# A nanobody against a malvid glutaredoxin domain

A glutamine on a β-strand, flanked by hydrophobic residues and helices, marks this site on a glutaredoxin domain-containing protein from malvids. All structures and effects described here are computed, and may not reflect real binding.

Target sequence: MEKISKLLEDKPVVIFSMTSCCMSHTIKSLISGYGANPTVYELDEMSNGSEIERALVELGCNPTVPAVFIGQQLIGGANQLMSLQVRNQLGSVLRRAGAIWI

Starting nanobody: QVQLQESGGGLVQAGGSLRLSCAASRSISRINYMNWYRQPPGMQRELVATINQVGFTDYADSVKGRFTISRDRARNTVYLQMNSLKPEDTGVYYCNAQNIPYGGDDTENYWGQGTQVTVSS

In silico complex, binder last:
């Protein structure tokens, strides 16, 4: 957990991913379309990637990636993010987190 | 469902310390927020401290620097360390587990029974 919290510090949007994950690109593009600048961590390119992956499983991420944090809160994976988008709630979530200004 | 049990309340003199515990019946690793609320005599319940799923904390202004929320995931327990206690800290302290399922408006809240804290002057 401590590793995840350090990676989230001062980052309004964080996406944990792997380079092979096509859905992560879709998620990044959706969030960027609101004017946000998501930080993406590719776990398969990080020396501590396995430790972070185990922590994401403990938090309840299934599948483990993509895992999206907005305002330092776990939103979930692609399904949860798309649910916010369909309900017109994603913009307000991003704004509350300081990820977008207008 | 999550069942919560508070302990550690009591009578203490001003300037003293207490540590409250909140034991959960299930794993707290998937709970979005674990919170401490308090209800002073004759007043509404108010948020005192919060810890989110990854360990970020926040506090009411009236307790900043004196109270510390923490968590032991292995024991499914949340703590409130209360230092430099004042008579205005007197009240019933409640543990609260809060889940916010994103994509819906159905916030889930689970409450303990509360533990009395009395700070004498």
């Amino acid at each position: 957990m401590e590793k995840i919290s350090k990676l989230l510090e001062d980052k309004p949007v964080v996406i944990f991913s792997m380079t092979s994950c096509c859905m992560s690109h879709t998620i990044k593009s959706l969030i960027s379309g609101y004017g946000a600048n998501p930080t993406v961590y590719e776990l398969d390119e990080m020396s501590n990637g396995s430790e972070i992956e185990r922590a994401l499983v403990e938090l309840g991420c299934n599948p483990t990636v993509p895992a999206v944090f907005i305002g330092q809160q776990l939103i979930g994976g692609a399904n949860q993010l798309m649910s916010l988008q369909v309900r017109n709630q994603l913009g307000s979530v991003l704004r509350r987190a300081g990820a977008i200004w207008i | 469902q999550v069942q919560l049990q508070e302990s550690g309340g009591g009578l203490v003199q001003a300037g003293g310390s207490l540590r409250l515990s909140c034991a959960a019946s299930r794993s707290i690793s998937r709970i979005n927020y674990m919170n401490w609320y308090r209800q002073p005599p004759g007043m509404q319940r108010e948020l005192v401290a919060t810890i989110n799923q990854v360990g970020f904390t926040d506090y009411a202004d009236s307790v900043k620097g004196r109270f510390t929320i923490s968590r032991d995931r292995a024991r499914n327990t949340v703590y409130l360390q209360m230092n430099s206690l004042k008579p205005e800290d007197t009240g019933v302290y409640y543990c609260n587990a809060q889940n916010i399922p994103y994509g819906g408006d159905d916030t889930e809240n689970y409450w303990g029974q509360g533990t009395q804290v009395t700070v004498s002057s």

Numbering is sequential along each chain, not by antibody convention. Mutated residues belong to the binder, and the residues they touch to the target. Each variant is compared with the baseline, the best design so far.

## The binding loops around target Gln73

The first variant has glycine in place of Arg30, histidine for Asn32, leucine for Gln98 and valine for Gly104. In CDR1, Arg30 rests against Gly60 and Asn32 grazes Gln73; in CDR3, Gln98 has no stable contact and Gly104 brushes Arg87. The set seems highly unfavorable to predicted binding. No reliable pose emerges, leaving the cause open.

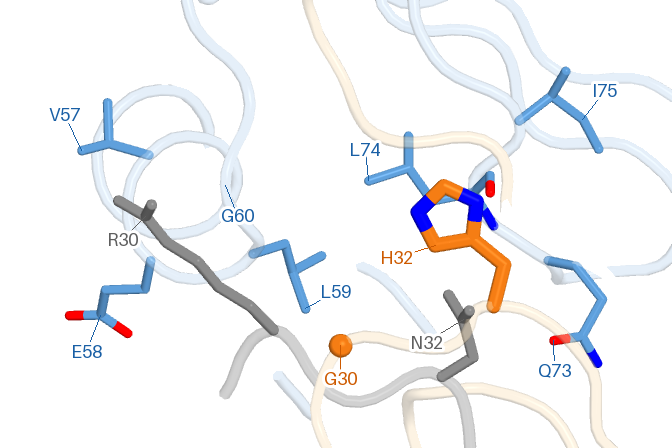
Glycine for Arg30 and histidine for Asn32 near Gly60 and Gln73, with old side chains gray, new ones orange and target residues blue. Throughout, dashed lines are the polar contacts of just the one model drawn; the text counts only contacts that most of the models share.

Next come aspartate in place of both Asn32 and Asn52, alanine for Tyr33 and serine for Gly103. Tyr33 hydrogen-bonds to Gln73, Asn52 of CDR2 to the Gln72 backbone, and the Gly103 backbone to Arg87. The predicted call is sharply reduced binding. The pose becomes uncertain, perhaps because several polar anchors change together.

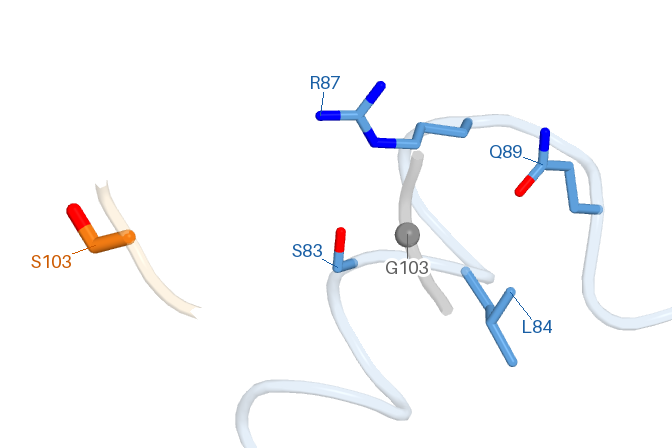
Serine for Gly103 near Leu84 and Arg87, overlaid on the baseline pose.

Isoleucine in place of Val54 accompanies phenylalanine for Tyr102. Val54 sits against Leu8, Leu59 and Phe69, while Tyr102 hydrogen-bonds to Gln73 and also contacts Ile75 and Leu84. Modelling suggests this pair may render the binder far less potent. It finds no dependable placement; either extra bulk at 54 or the missing hydroxyl could be responsible.

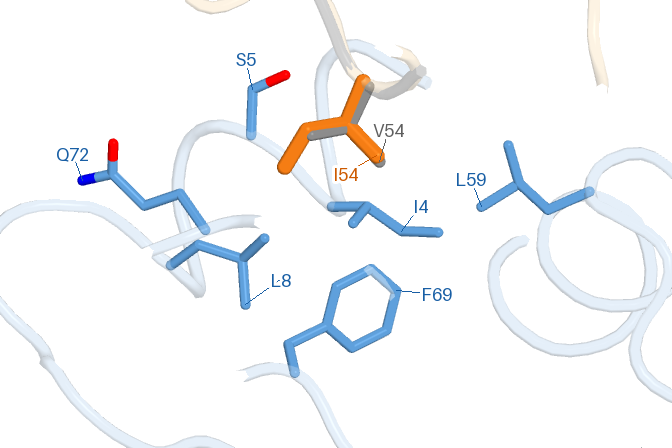
Isoleucine for Val54 beside Leu8, Leu59 and Phe69.

Asparagine in place of Ser29, which hydrogen-bonds to Glu58, is paired with arginine for Val54. This binder is predicted to underperform the baseline badly. Its position is unresolved, plausibly because a long, charged side chain suits valine's hydrophobic patch poorly.

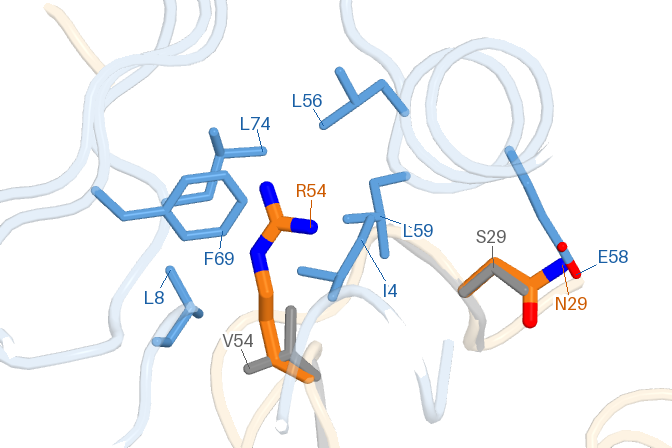
Arginine for Val54 and asparagine for Ser29 near Leu8, Phe69 and Glu58, overlaid on the baseline pose.

Histidine in place of both Asn52 and Tyr102 joins valine for Gly103 and asparagine for Asp105. All but Asp105 hydrogen-bond to the target. Predicted binding ends up much worse. Without a credible pose, the effects cannot be separated.

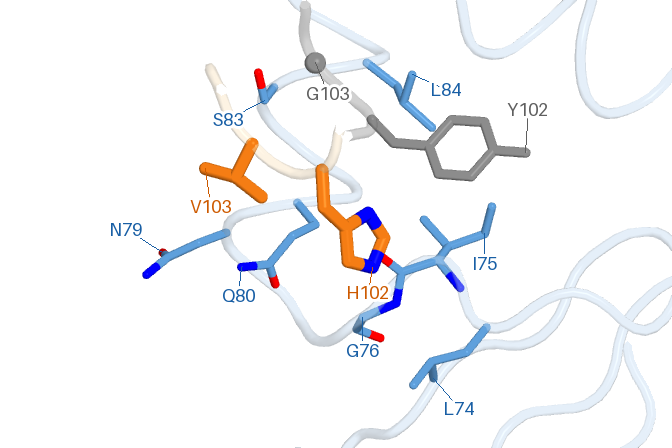
Histidine for Tyr102 and valine for Gly103 near Ile75 and Leu84, overlaid on the baseline pose.

Tryptophan in place of Tyr33 alters a residue that both lies against Gln73 and hydrogen-bonds to it. In the model, this seems strongly unfavorable. No clear pose survives, suggesting that a larger ring cannot substitute for tyrosine's shape and hydroxyl.

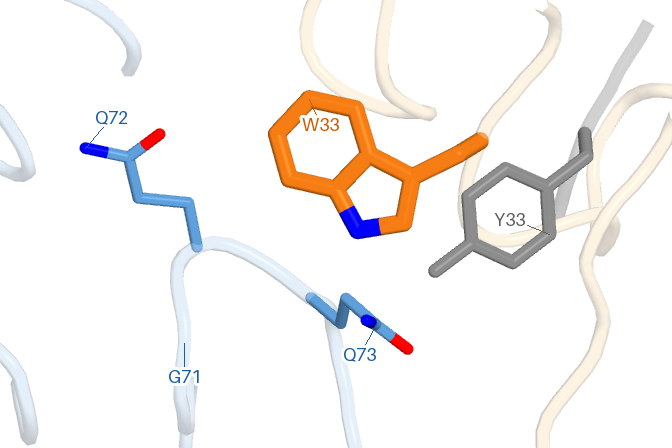
Tryptophan for Tyr33 beside Gln72 and Gln73.

Leucine in place of Arg30 and aspartate for Asn32 change the residues facing Gly60 and Gln73. The predicted verdict is essentially unchanged binding. Both new side chains only skim the target. Binder Val54 gains contact with Ile4 and the Ile100 backbone bonds to Gln73, perhaps offsetting the loss of Tyr102's contact with Ile75 and Gly103's bond to Arg87.

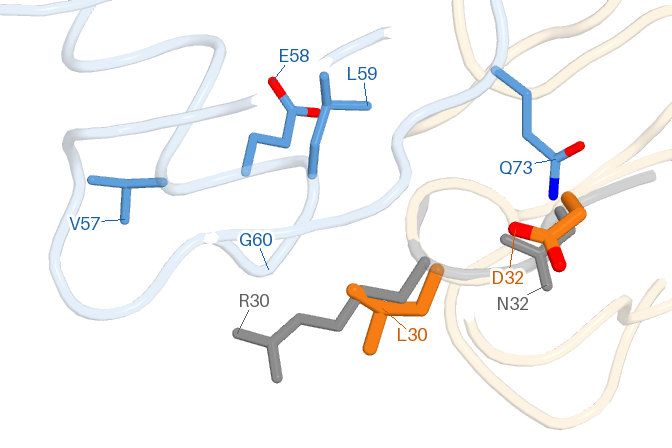
Leucine for Arg30 and aspartate for Asn32 near Leu59, Gly60 and Gln73.

Alanine in place of Tyr33, now alone, removes the ring and hydroxyl that meet Gln73. By prediction, it may leave the binder far less potent. The complex is poorly defined, which, together with the tryptophan result, points to a specific need for tyrosine.

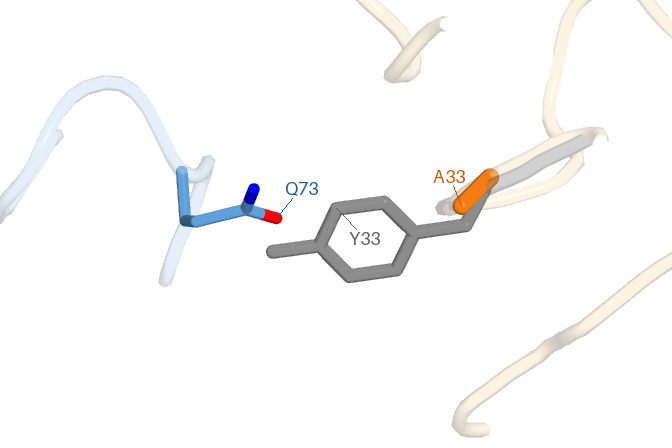
Alanine for Tyr33 opposite Gln73.

## The N-terminal helix and the edges of the site

Threonine goes in place of both Phe56 and Gly103. Phe56 of CDR2 covers Ser5, Leu8, Glu9 and Gln72, and Gly103 bonds to Arg87. The resulting binder is expected to fall far short of the baseline. It has no settled pose, possibly because threonine cannot span the helix surface as phenylalanine does.

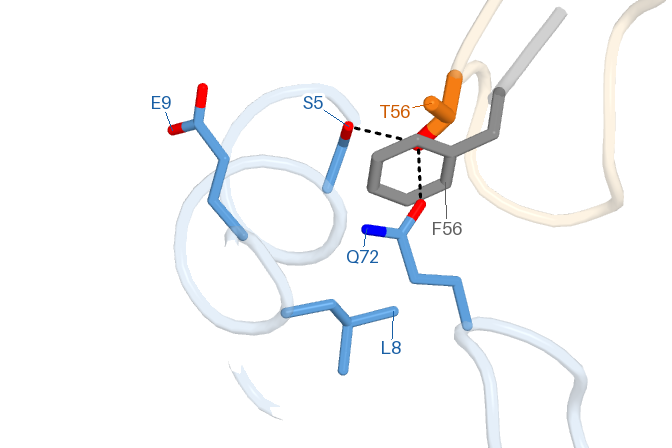
Threonine for Phe56 near Ser5, Leu8, Glu9 and Gln72.

Lysine in place of Arg30, beside Gly60, comes with arginine for Asn52, the partner of the Gln72 backbone. The binder ends up far worse in predicted binding. No trustworthy pose remains; arginine may be too long to reproduce asparagine's bond.

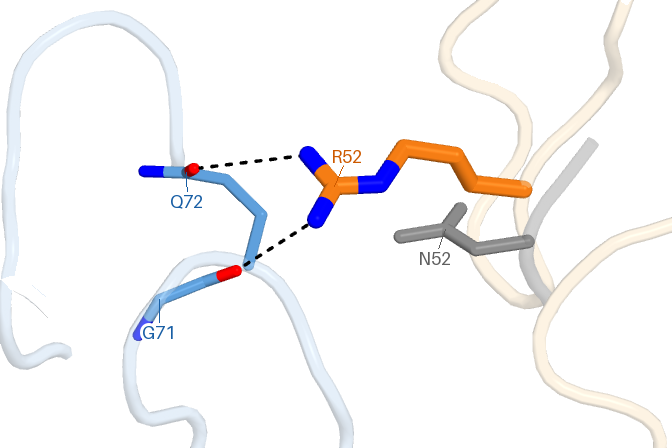
Arginine for Asn52 near Gly71 and Gln72.

Glutamate in place of Asp105 lengthens a CDR3 residue with no steady partner. It seems inconsequential for predicted binding. Glutamate finds no partner either and keeps the charge, which likely explains the tolerance.

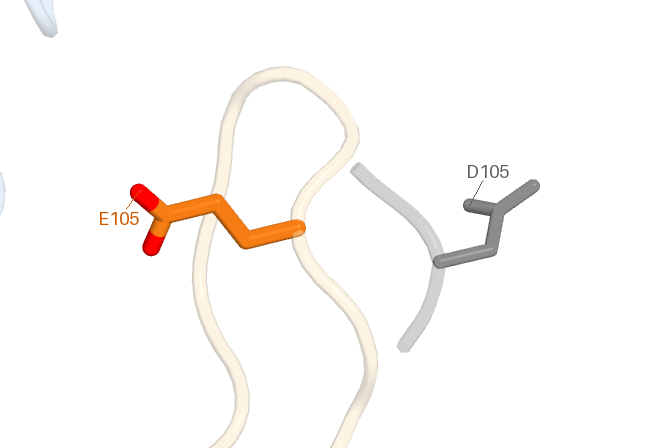
Glutamate for Asp105, with the old binder overlaid on the new pose and no target residue close enough to draw.

Asparagine in place of Phe56 and histidine for Tyr102 change the rings against Leu8 and Leu84, respectively. The computed call is greatly reduced binding. Placement is unreliable, perhaps because both replacements are smaller and more polar.

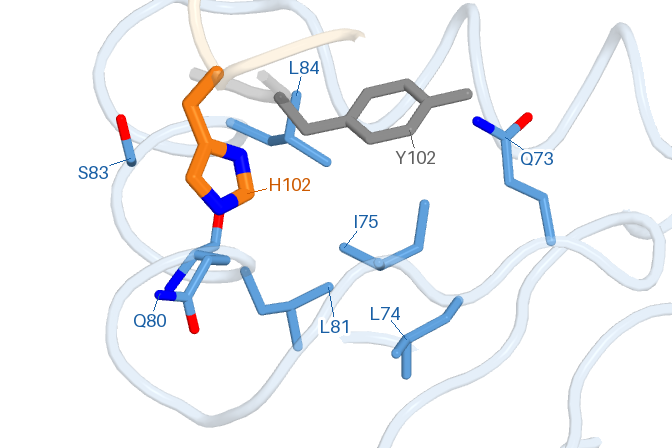
Histidine for Tyr102 near Gln73, Ile75 and Leu84, overlaid on the baseline pose.

## CDR1 near target Leu59, and the CDR3 loop

Glutamine in place of Arg30 and histidine for Asn32 revisit the contacts with Gly60 and Gln73. The prediction is that they may render the binder more potent, and both enter the baseline. Gln30 lies against Leu59 as well as Gly60, His32 still only grazes Gln73, and Gly103 loses its bond to Arg87. The broader fit at 30 may help, although neither mutation is isolated.

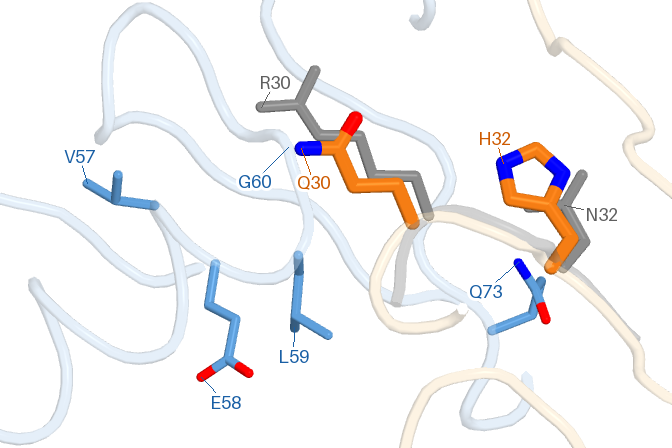
Glutamine for Arg30 and histidine for Asn32 near Leu59, Gly60 and Gln73.

Isoleucine in place of Ser29 is combined with glutamate for Gln30, threonine for Phe56 and alanine for Tyr102. The old residues meet Glu58, Leu59, the N-terminal helix and Ile75, respectively. This binder is predicted to trail the baseline by a wide margin. No firm pose appears; losing both rings and adding an acid near Glu58 could each contribute.

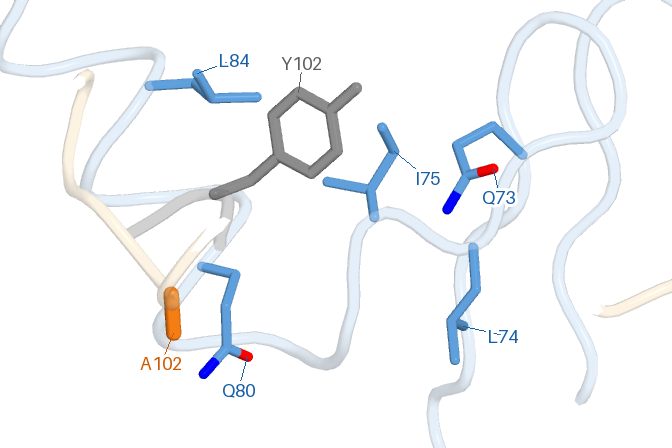
Alanine for Tyr102 near Gln73, Ile75 and Leu84, overlaid on the baseline pose.

Asparagine in place of both Ser29 and Asp58 accompanies threonine for Gly104 and serine for Asn109. Ser29 bonds to target Glu58, Gly104 brushes Ser83 and Arg87, and the others lack steady contacts. Predicted binding ends up better, and all four are kept. Asn29 gives up the Glu58 bond, but binder Gly103 regains its bond to Arg87 and Asp105 forms a salt bridge with that arginine. These indirect gains may explain the result.

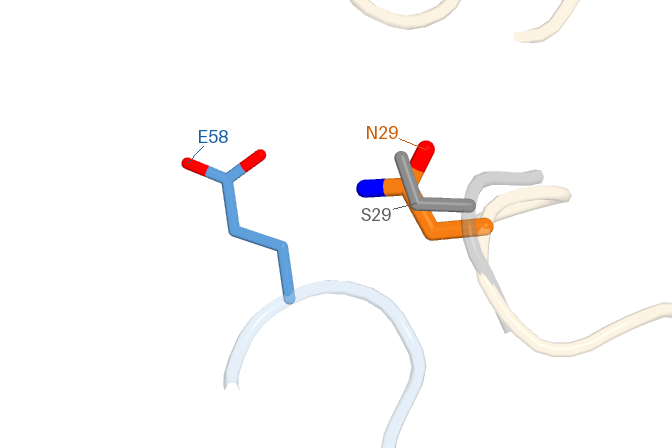
Asparagine for Ser29 beside target Glu58.

Glycine in place of Ile100 removes a CDR3 side chain with no lasting target contact. This seems highly favorable to predicted binding and is carried forward. Gly100 makes no steady contact either, but binder His32 now bonds to the Leu74 backbone, Pro101 meets Ile75 and Val54 reaches Ser5. Tyr102 leaves Ile75 and Leu84, and Tyr33 keeps its bond to Gln73 without the close packing. Glycine's flexibility probably lets the loop resettle.

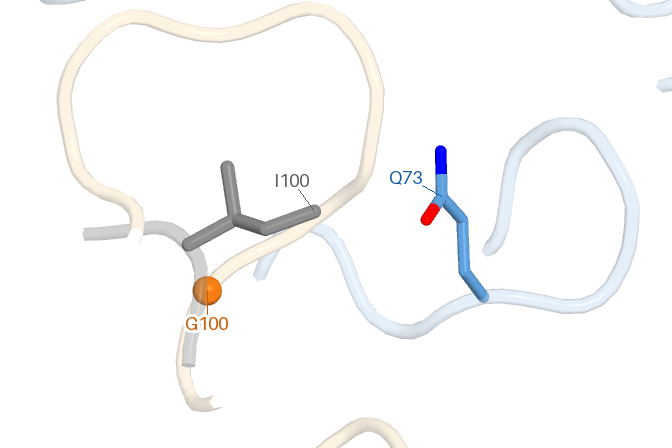
Glycine for Ile100 near Gln73.

Serine in place of Asn29 joins glycine for Gln30, alanine for Thr104 and isoleucine for Thr107. Asn29 skims Glu58 and Leu59, Gln30 contacts Leu59 and Gly60, Thr104 now rests on Leu84, and Thr107 has no stable partner. The predicted call is much weaker binding. The pose is indeterminate, possibly through lost packing at 30 and 104.

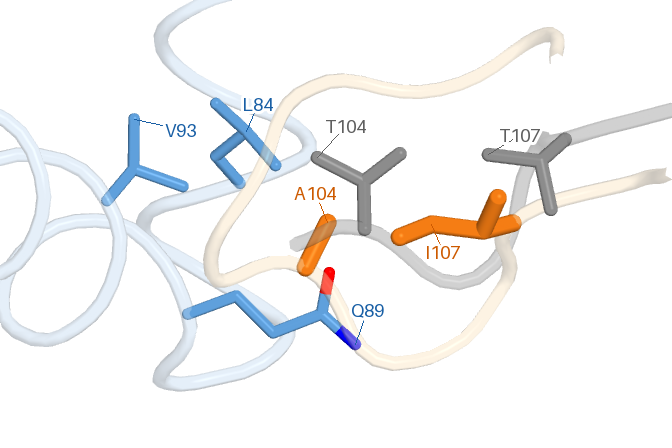
Alanine for Thr104 and isoleucine for Thr107 near Leu84, Gln89 and Val93.

Serine in place of Gly103 adds a side chain where the loop now brushes Val93 and Arg96. According to the model, it may render the binder less potent. Serine touches these residues, Gln89 and Ser92 only lightly. The contacts do not explain the decline, but the loop may need glycine's backbone freedom.

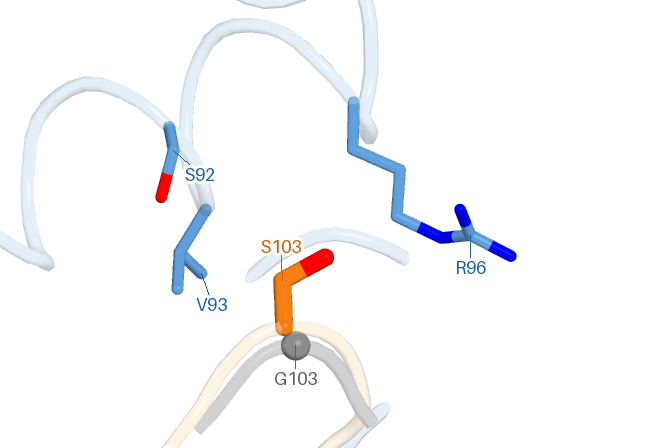
Serine for Gly103 near Ser92, Val93 and Arg96.

Threonine in place of Tyr102 comes with valine for Thr107, which lacks steady contacts. Tyr102 now leans on Arg96 and bonds to Gln73 through its backbone. This binder is predicted to outbind the baseline, and both mutations are retained. Thr102 keeps the backbone bond without the Arg96 contact, and Val107 finds no partner. The ring appears dispensable in the resettled loop, though the contacts do not account for the gain.

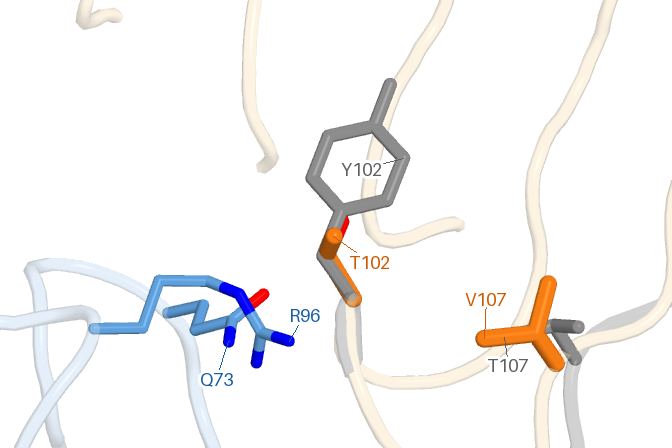
Threonine for Tyr102 and valine for Thr107, with Gln73 and Arg96 drawn.

## The whole interface

That variant is the best overall, with a confidently modelled interface and far better predicted binding than the start.

Final nanobody: QVQLQESGGGLVQAGGSLRLSCAASRSINQIHYMNWYRQPPGMQRELVATINQVGFTNYADSVKGRFTISRDRARNTVYLQMNSLKPEDTGVYYCNAQNGPTGTDDVESYWGQGTQVTVSS

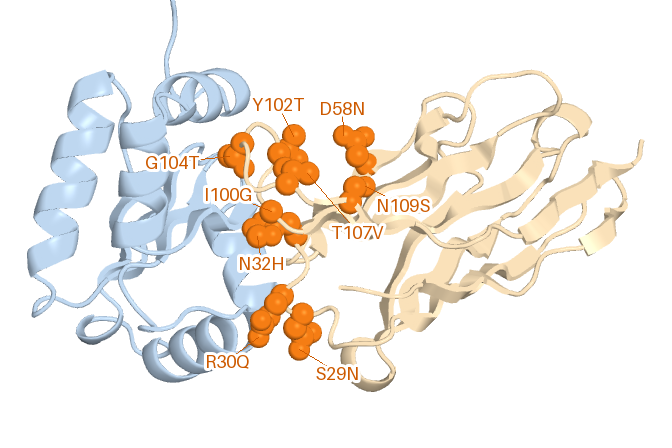
The final complex, with the target pale blue, the binder pale orange and side chains that differ from the start as orange spheres.

The predictions favor hydrogen bonds along the target's Gln72–Leu74 stretch, from binder Tyr33, Asn52, His32 and the backbone at 102. Tyrosine at 33 has the most direct support, since both larger and smaller replacements fare badly. They also favor compact, hydrophobic Val54 against Phe69 and aromatic Phe56 across the N-terminal helix, although these were only mutated in combinations. Binder Gln30 and Gln53 supply neutral polar side chains against target Leu59.

In CDR3, the model prefers glycine at 100 and 103. In the final design, binder Pro101 meets Ile75, Thr104 meets Leu84, Asp105 hydrogen-bonds to Gln89, and Asp106 supplies the negative charge for Arg87. The predictions argue against replacing Tyr33 or restoring bulk at 100 or 103 and, less directly, against glycine at 30, long charged side chains at 52 or 54, and small polar ones at 56.